The nanobody covered a patch of β-strands and adjoining loops on a Pseudomonas carboxypeptidase regulatory-like domain-containing protein. This surface combined hydrophobic side chains with small polar ones and a loop arginine. All structures and binding outcomes described here were computed, and none was measured in an experiment.

Target sequence: MKSPKHLFLTLPLIATLAGCMNISGVVRDKPTGNPISSASVTINNVSATTNAMGAYNLTGPFIPSHVIFVNAPGYNIYTKSVGKEQIHDIELVPRQ

Starting nanobody, numbered sequentially along the chain: QVQLQESGGGLVQAGGSLRLSCTTSGFTSGDLLSSWFRQAPGEEREFVGAIITADGHEDYADSVKGRFTISRDNAKNTFYLQMNSLKTEDTAVYYCARLVTIGDGIVRIVWGQGTQVTVSS

Co-folded model of the target and the binder:
């Protein structure tokens, strides 16, 4: 009586290459909810400035571990990992 | 090519102090901010603090306020993280990062390679 040999199927290693991601959202003043125009949003070597509606859009070869930097005159610096979300709505805290 | 190099990491007892350095080499046409991050095993990279070049404004994570201080030595293209009253939860790889331009007008983040800080009880 023969036991069947266990065949370990190794799944192929899926190489996940960083593709282009579109990251967008709105930057607002946290106390009021009002949009902040002229905020700078930077990921790696890609940056944009928010428009009159507080909106921004960045496209680039981003991965979840990359960091979003957001700053505007009169506000504390905001940072967060890109993560898996493509929409990042950001609230900036005014400097004291 | 702009490069950042951290130094000054090591093993320290709780309650102790360390000073990390971050030295920049290569050409920059503008410098917007200098910052420190840290990453403990199995965790995401966490903001520690930053200083804005134009006005010297400093911003720190709540977990380090009053214990950590950023300073600059522009003559040496170096900025520092002074860490006092260290706790075991401060154990992490520390990274410096700067927001700069390099003659093309594009704002970008440059990262260092990281330095290990280990705080033992």
């Amino acid at each position: 009586m023969k036991s069947p040999k266990h065949l370990f199927l190794t799944l192929p290693l899926i190489a996940t290459l960083a593709g282009c991601m579109n990251i967008s959202g709105v930057v607002r003043d946290k106390p009021t909810g009002n949009p902040i125009s002229s905020a700078s949003v930077t990921i790696n070597n890609v940056s944009a400035t928010t428009n009159a509606m507080g909106a921004y859009n960045l496209t680039g070869p981003f991965i979840p571990s990359h960091v979003i930097f957001v700053n505007a005159p009169g506000y504390n610096i905001y940072t967060k990992s890109v993560g898996k979300e493509q929409i990042h709505d950001i609230e900036l805290v005014p400097r004291q | 090519q702009v490069q950042l190099q951290e130094s000054g990491g090591g093993l320290v007892q709780a309650g102790g102090s360390l000073r990390l350095s971050c030295t920049t080499s290569g050409f920059t046409s503008g410098d917007l901010l200098s910052s420190w991050f840290r990453q403990a095993p199995g965790e995401e990279r966490e903001f520690v603090g930053a200083i804005i070049t134009a006005d010297g404004h400093e911003d720190y994570a709540d977990s380090v306020k009053g214990r950590f201080t950023i300073s600059r030595d522009n003559a040496k293209n170096t900025f520092y993280l002074q860490m006092n009253s260290l706790k075991t939860e401060d154990t992490a790889v520390y990274y410096c990062a700067r927001l700069v331009t390099i003659g093309d007008g594009i704002v970008r983040i440059v990262w260092g390679q990281g330095t290990q800080v280990t705080v033992s009880s």

Initially, binder Phe37 and Trp111 (framework), Leu33 (CDR1) and Leu99 (CDR3) together covered target Thr42, Val67, Phe69, Ile77 and Thr79. In CDR2, Asp55 formed a salt bridge with target Arg95. Each mutant was built from and compared with the best design so far, the incumbent. Swaps always refer to binder residues.

## Mutant 1

Ile109→Ala, in CDR3, made predicted binding much stronger and was kept. Isoleucine had touched target Thr42, Ile43 and Phe69; alanine retained Phe69 and the main-chain hydrogen bond to target Asn44. The smaller residue may have let the binder settle differently: its Phe47, His57 and Val107 gained contacts, although its Asp59 lost a hydrogen bond.

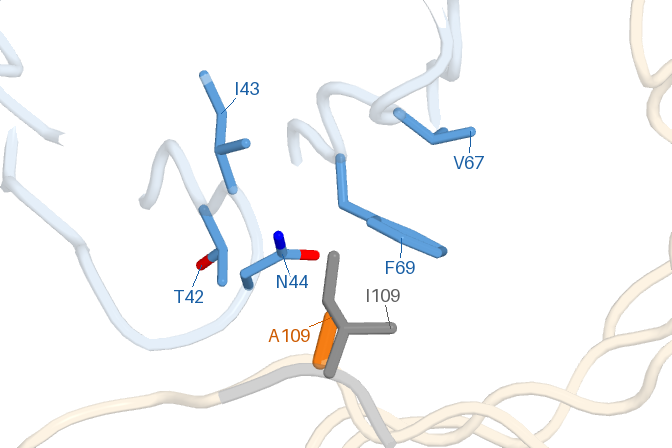
Ile109→Ala near target Thr42, Asn44 and Phe69, with the old side chain gray, the new one orange and target residues blue. The close-ups each come from a single predicted structure, whose polar contacts are dashed; the text follows the consensus of the predictions, so the two can differ.

## Mutant 2

With Val107→Ser in CDR3, computed binding went down sharply. The backbone still bonded to target Ser47, but packing against target Thr42 gave way to a hydrogen bond with target Ser40. That bond apparently could not replace the nonpolar contact, and valine stayed.

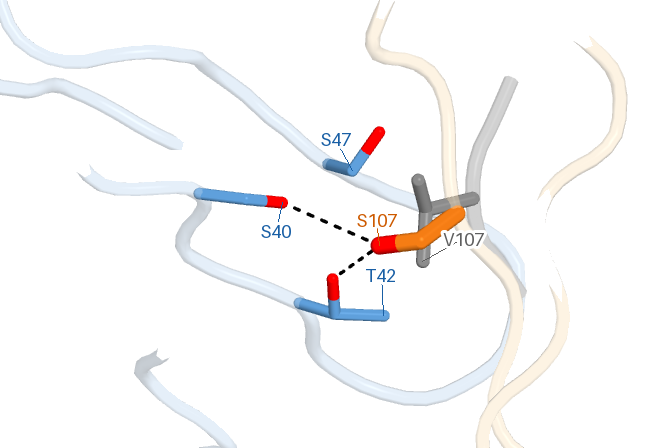
Val107→Ser beside target Ser40, Thr42 and Ser47.

## Mutant 3

The predicted effect of Arg108→Ala, also in CDR3, was negative, so the incumbent stood. Both residues lay against target Asn45, leaving the decline unexplained by contacts.

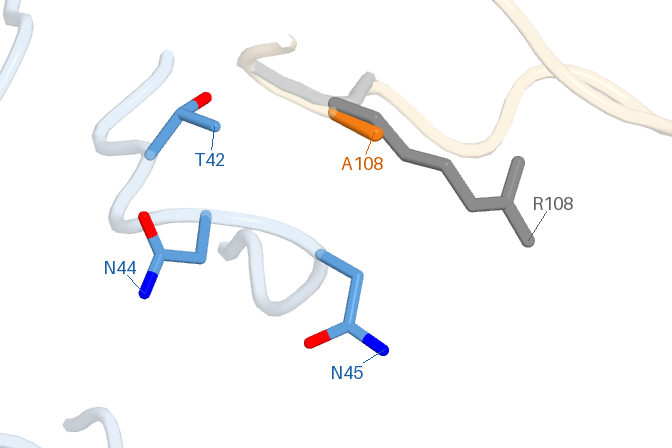
Arg108→Ala beside target Asn44 and Asn45.

## Mutant 4

His57→Ser/Arg108→Gln was expected to be a much weaker binder and was dropped. In CDR2, histidine had hydrogen-bonded to target Asn76 and rested against target Arg95, whereas serine only grazed Arg95. Glutamine preserved the contact with target Asn45, suggesting that shortening residue 57 contributed, though neither swap was tested alone.

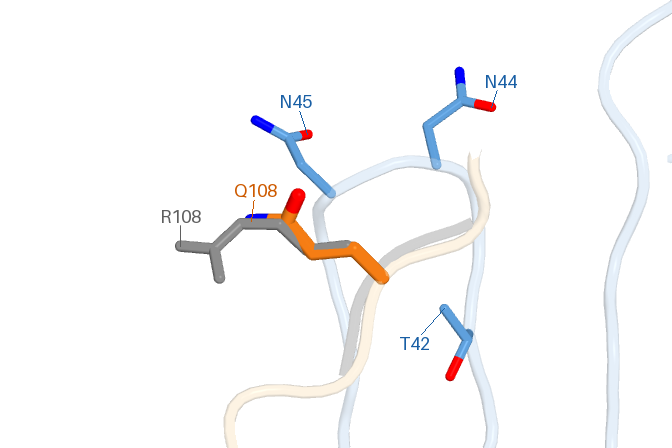
Arg108→Gln beside target Asn44 and Asn45.

## Mutant 5

For His57→Tyr/Ala109→Ile, predicted binding was weaker, and neither swap was kept. Tyrosine reproduced histidine's contacts. Isoleucine again reached target Thr42 and Ile43, while binder Phe47 and Val107 lost the packing gained in mutant 1, consistent with that improvement being undone.

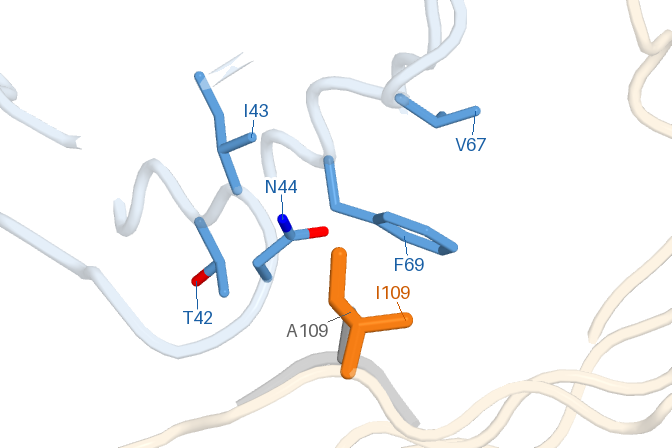
Ala109→Ile with target Thr42, Ile43 and Phe69.

## Mutant 6

Leu99→Ala/Ile106→Leu, both in CDR3, sent computed binding far down and was discarded. The complex could not be modeled reliably. In the incumbent, Leu99 had rested on target Thr42 and Phe69 while Ile106 only brushed the surface, making the loss of Leu99 the likelier cause.

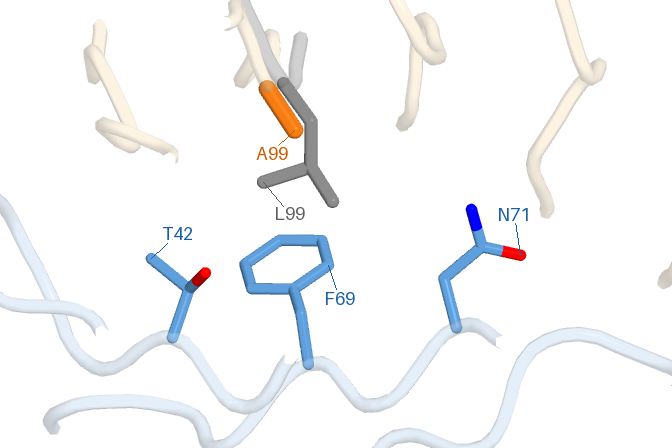
Leu99→Ala with target Thr42, Phe69 and Asn71.

## Mutant 7

His57→Tyr/Val107→Ala/Arg108→Gln had a strongly negative predicted effect and was set aside. Binder positions 57 and 108 kept their contacts, but Ala107 fell short of target Thr42, and binder Leu99 left target Phe69. As in mutant 2, losing valine's packing may have mattered.

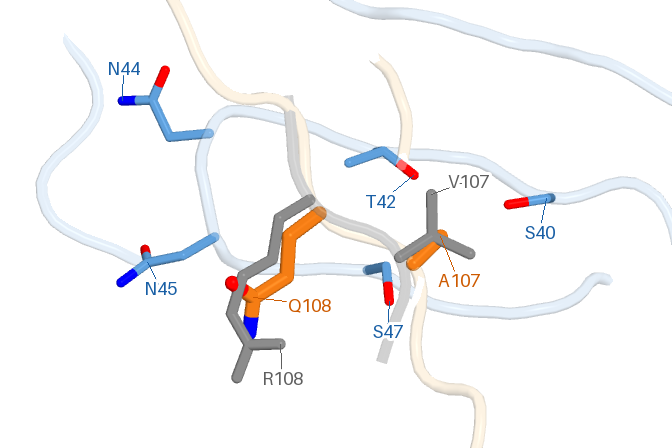
Val107→Ala/Arg108→Gln near target Thr42, Asn45 and Ser47.

## Mutant 8

With Ile52→Tyr/His57→Phe in CDR2, computed binding went up, giving a new incumbent. Both positions still leaned on target Arg95. Tyrosine added hydrogen bonds to the backbone of target Tyr75 and Ile77, while phenylalanine gave up the bond to target Asn76. Aromatic rings suit arginine's flat, charged end, but the two swaps' contributions were not separated.

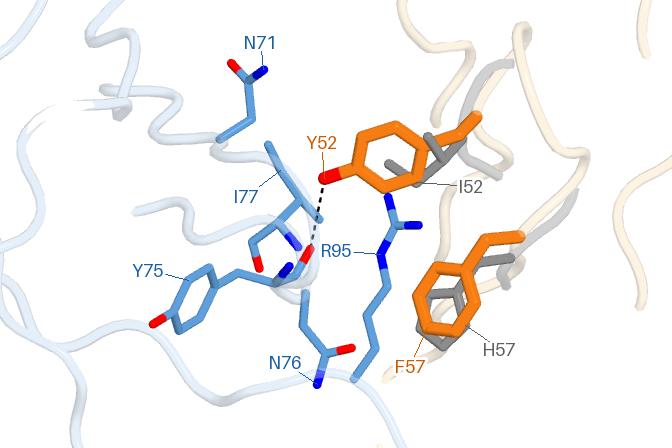
Ile52→Tyr/His57→Phe with target Tyr75, Asn76, Ile77 and Arg95.

## Mutant 9

Predicted binding was far weaker for Tyr52→Glu/Val107→Ser/Ala109→Ile, which was not adopted. Glutamate traded tyrosine's hydrogen bonds for a salt bridge to target Arg95. Since Ser107 and Ile109 had each been unfavorable in the binder before, glutamate's own effect remained uncertain.

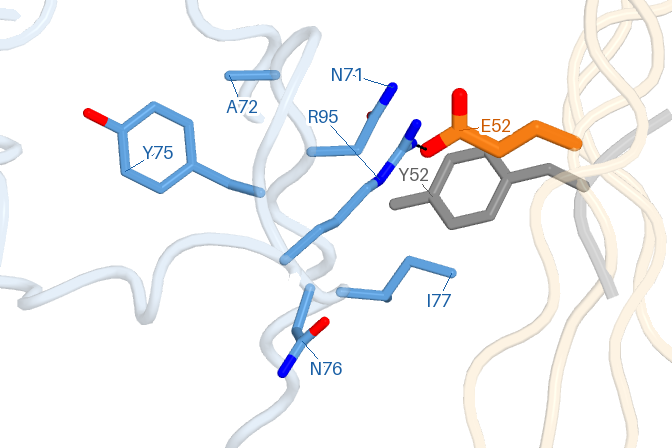
Tyr52→Glu near target Tyr75, Ile77 and Arg95.

## Mutant 10

The CDR3 swaps Ile106→Arg/Arg108→Ala/Ala109→Leu had a positive predicted effect, and all were carried forward. Local contacts changed little: Arg106 skimmed target Asn45, Ala108 lay against it, and Leu109 held target Asn44 and Phe69. Elsewhere, framework Glu44 gained a hydrogen bond to target Ser81, binder Leu33 moved from target Ile77 to Phe69, and binder Tyr52 lost its bonds to the target backbone. The gain may reflect this overall shift; Arg108→Ala alone had been unfavorable.

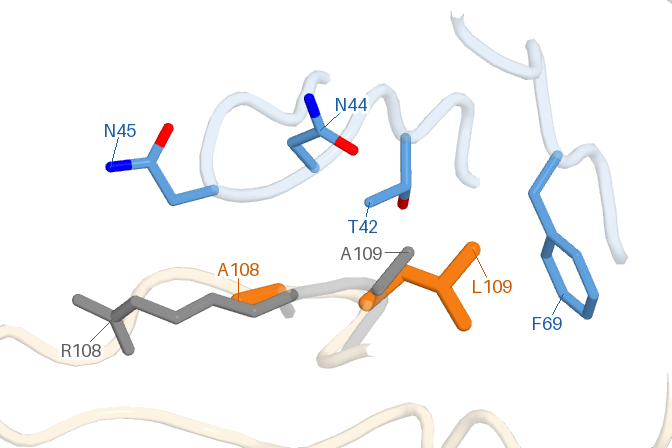
Arg108→Ala/Ala109→Leu beside target Asn44, Asn45 and Phe69.

## Mutant 11

Tyr52→Arg/Phe57→Ser/Leu109→Ile was expected to be a far weaker binder, leaving the incumbent in place. Arg52 hydrogen-bonded to target Asn71 and Tyr75 but brought positive charge near target Arg95, which Ser57 scarcely reached. Repulsion, lost aromatic packing and the return of Ile109 could all have contributed.

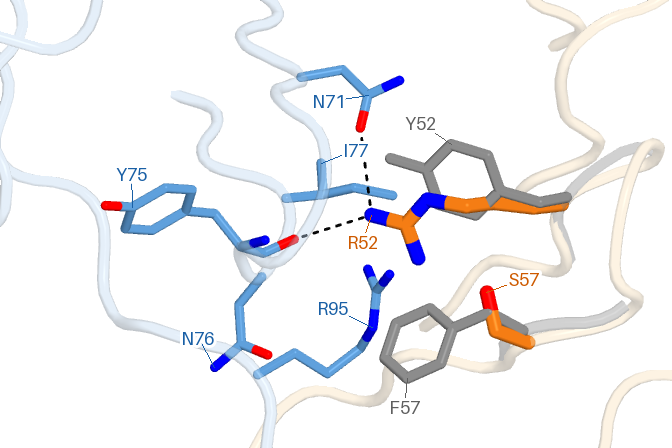
Tyr52→Arg/Phe57→Ser with target Asn71, Tyr75 and Arg95.

## Mutant 12

Computed binding went down steeply with Tyr52→Gly/Arg106→Lys, and the pair was dropped. No dependable placement of the binder emerged. Glycine removed the ring that had covered target Ile77, probably a greater disturbance than exchanging positive residues at the interface's edge.

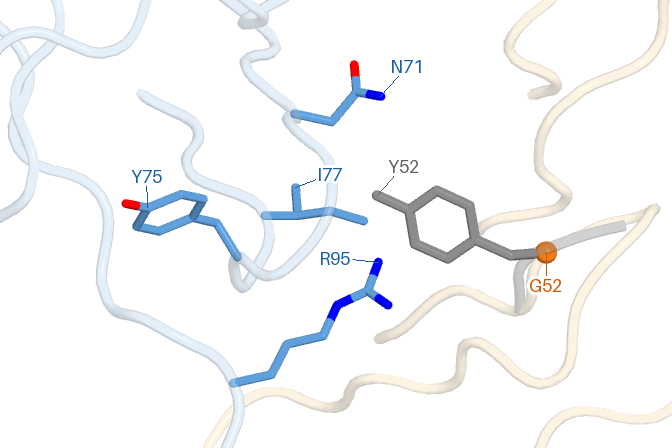
Tyr52→Gly, laid onto the incumbent's pose, near target Tyr75, Ile77 and Arg95.

## Mutant 13

The predicted effect of Leu33→Tyr/Arg106→Ser/Leu109→Val was strongly negative, and the incumbent remained. Tyr33 spanned target Phe69 and Ile77, Ser106 stayed peripheral, and Val109 added packing against target Thr42 and Asn44. However, binder Phe47 left target Ile77 and Thr79, and binder Glu44 lost its bond to target Ser81. These framework losses may have outweighed the new contacts.

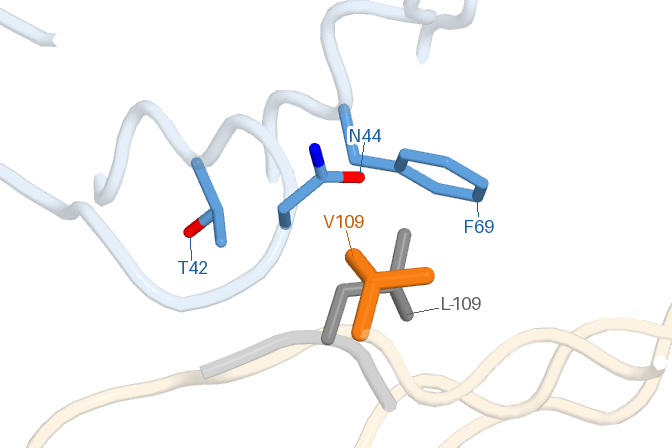
Leu109→Val beside target Thr42, Asn44 and Phe69.

## Mutant 14

Tyr52→Arg/Leu109→Ile gave much weaker predicted binding and was not retained. Arg52 again approached the like-charged target Arg95, and Ile109 pressed on target Thr42 and Ile43. Binder Phe57 was intact this time, so the pair was unfavorable even without mutant 11's serine.

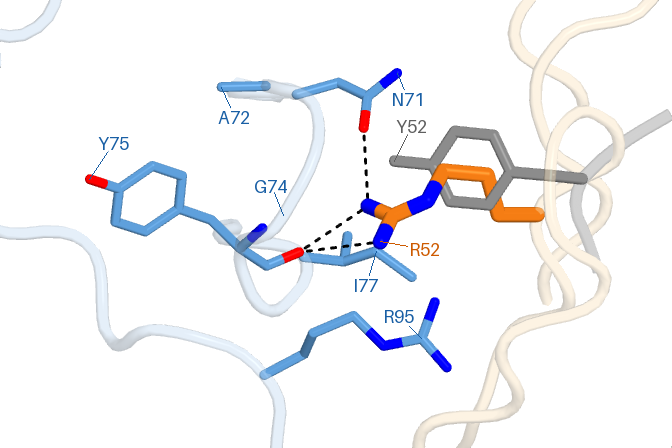
Tyr52→Arg near target Asn71, Tyr75 and Arg95.

## Mutant 15

Leu109→Ser drove computed binding far down, so leucine stayed. Serine kept the existing contacts and added a hydrogen bond to the backbone of target Asn44, but binder Leu33 left target Phe69 and binder Glu44 left target Ser81. A polar hydroxyl may be a poor neighbor for the Phe69 ring.

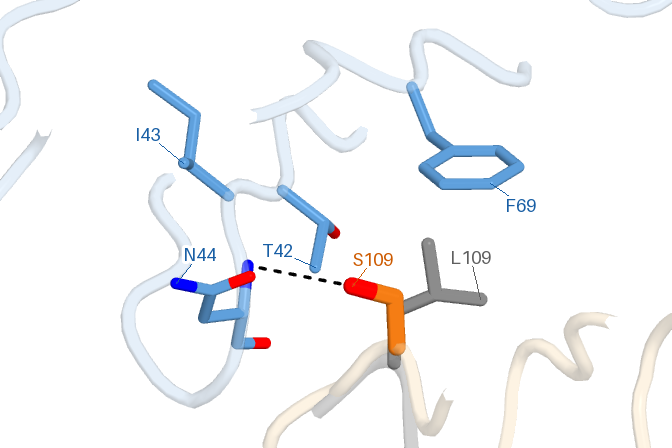
Leu109→Ser with target Thr42, Asn44 and Phe69.

## Mutant 16

Tyr52→Val/Asp59→Val/Leu109→Thr was expected to be a much weaker binder and was discarded. Its modeled position was too uncertain to assign contacts. The swaps removed the ring on target Ile77, replaced a CDR2 aspartate that had bonded to that residue's backbone, and made position 109 polar and β-branched. Any of these could have hurt.

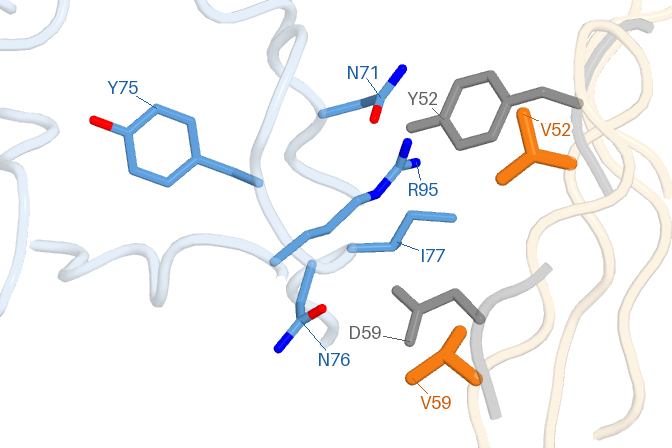
Tyr52→Val/Asp59→Val near target Asn76, Ile77 and Arg95.

## What the predictions favored

Mutant 10 was the best design overall. It carried Ile52→Tyr/His57→Phe/Ile106→Arg/Arg108→Ala/Ile109→Leu, and its predicted binding was much stronger than the starting nanobody's.

Final sequence: QVQLQESGGGLVQAGGSLRLSCTTSGFTSGDLLSSWFRQAPGEEREFVGAIYTADGFEDYADSVKGRFTISRDNAKNTFYLQMNSLKTEDTAVYYCARLVTIGDGRVALVWGQGTQVTVSS

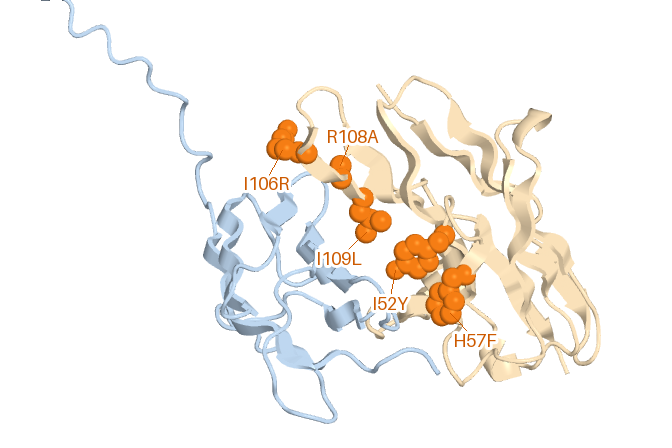
The final complex, with the target pale blue, the binder pale orange and side chains that differ from the start as orange spheres.

The predictions favored hydrophobic cover over target Val67, Phe69, Ile77 and Thr79, supplied by binder Leu33, Phe37, Phe47, Leu99 and Trp111. In CDR2 they favored the aromatic pair Tyr52 and Phe57 against target Ile77 and Arg95, alongside the salt bridge from binder Asp55 and the hydrogen bond from binder Asp59. CDR3 bonded through its backbone to target Asn44 and Ser47 and fared best with valine at 107 and a nonpolar residue without β-branching, alanine or leucine, at 109. Preferences at binder positions 106 and 108 were less clear.

The models argued against isoleucine, valine, threonine or serine at binder position 109, smaller side chains at 52, 57, 99 or 107, and positive charge beside target Arg95, although much of this evidence came from combined swaps. An added hydrogen bond or salt bridge did not by itself ensure stronger predicted binding.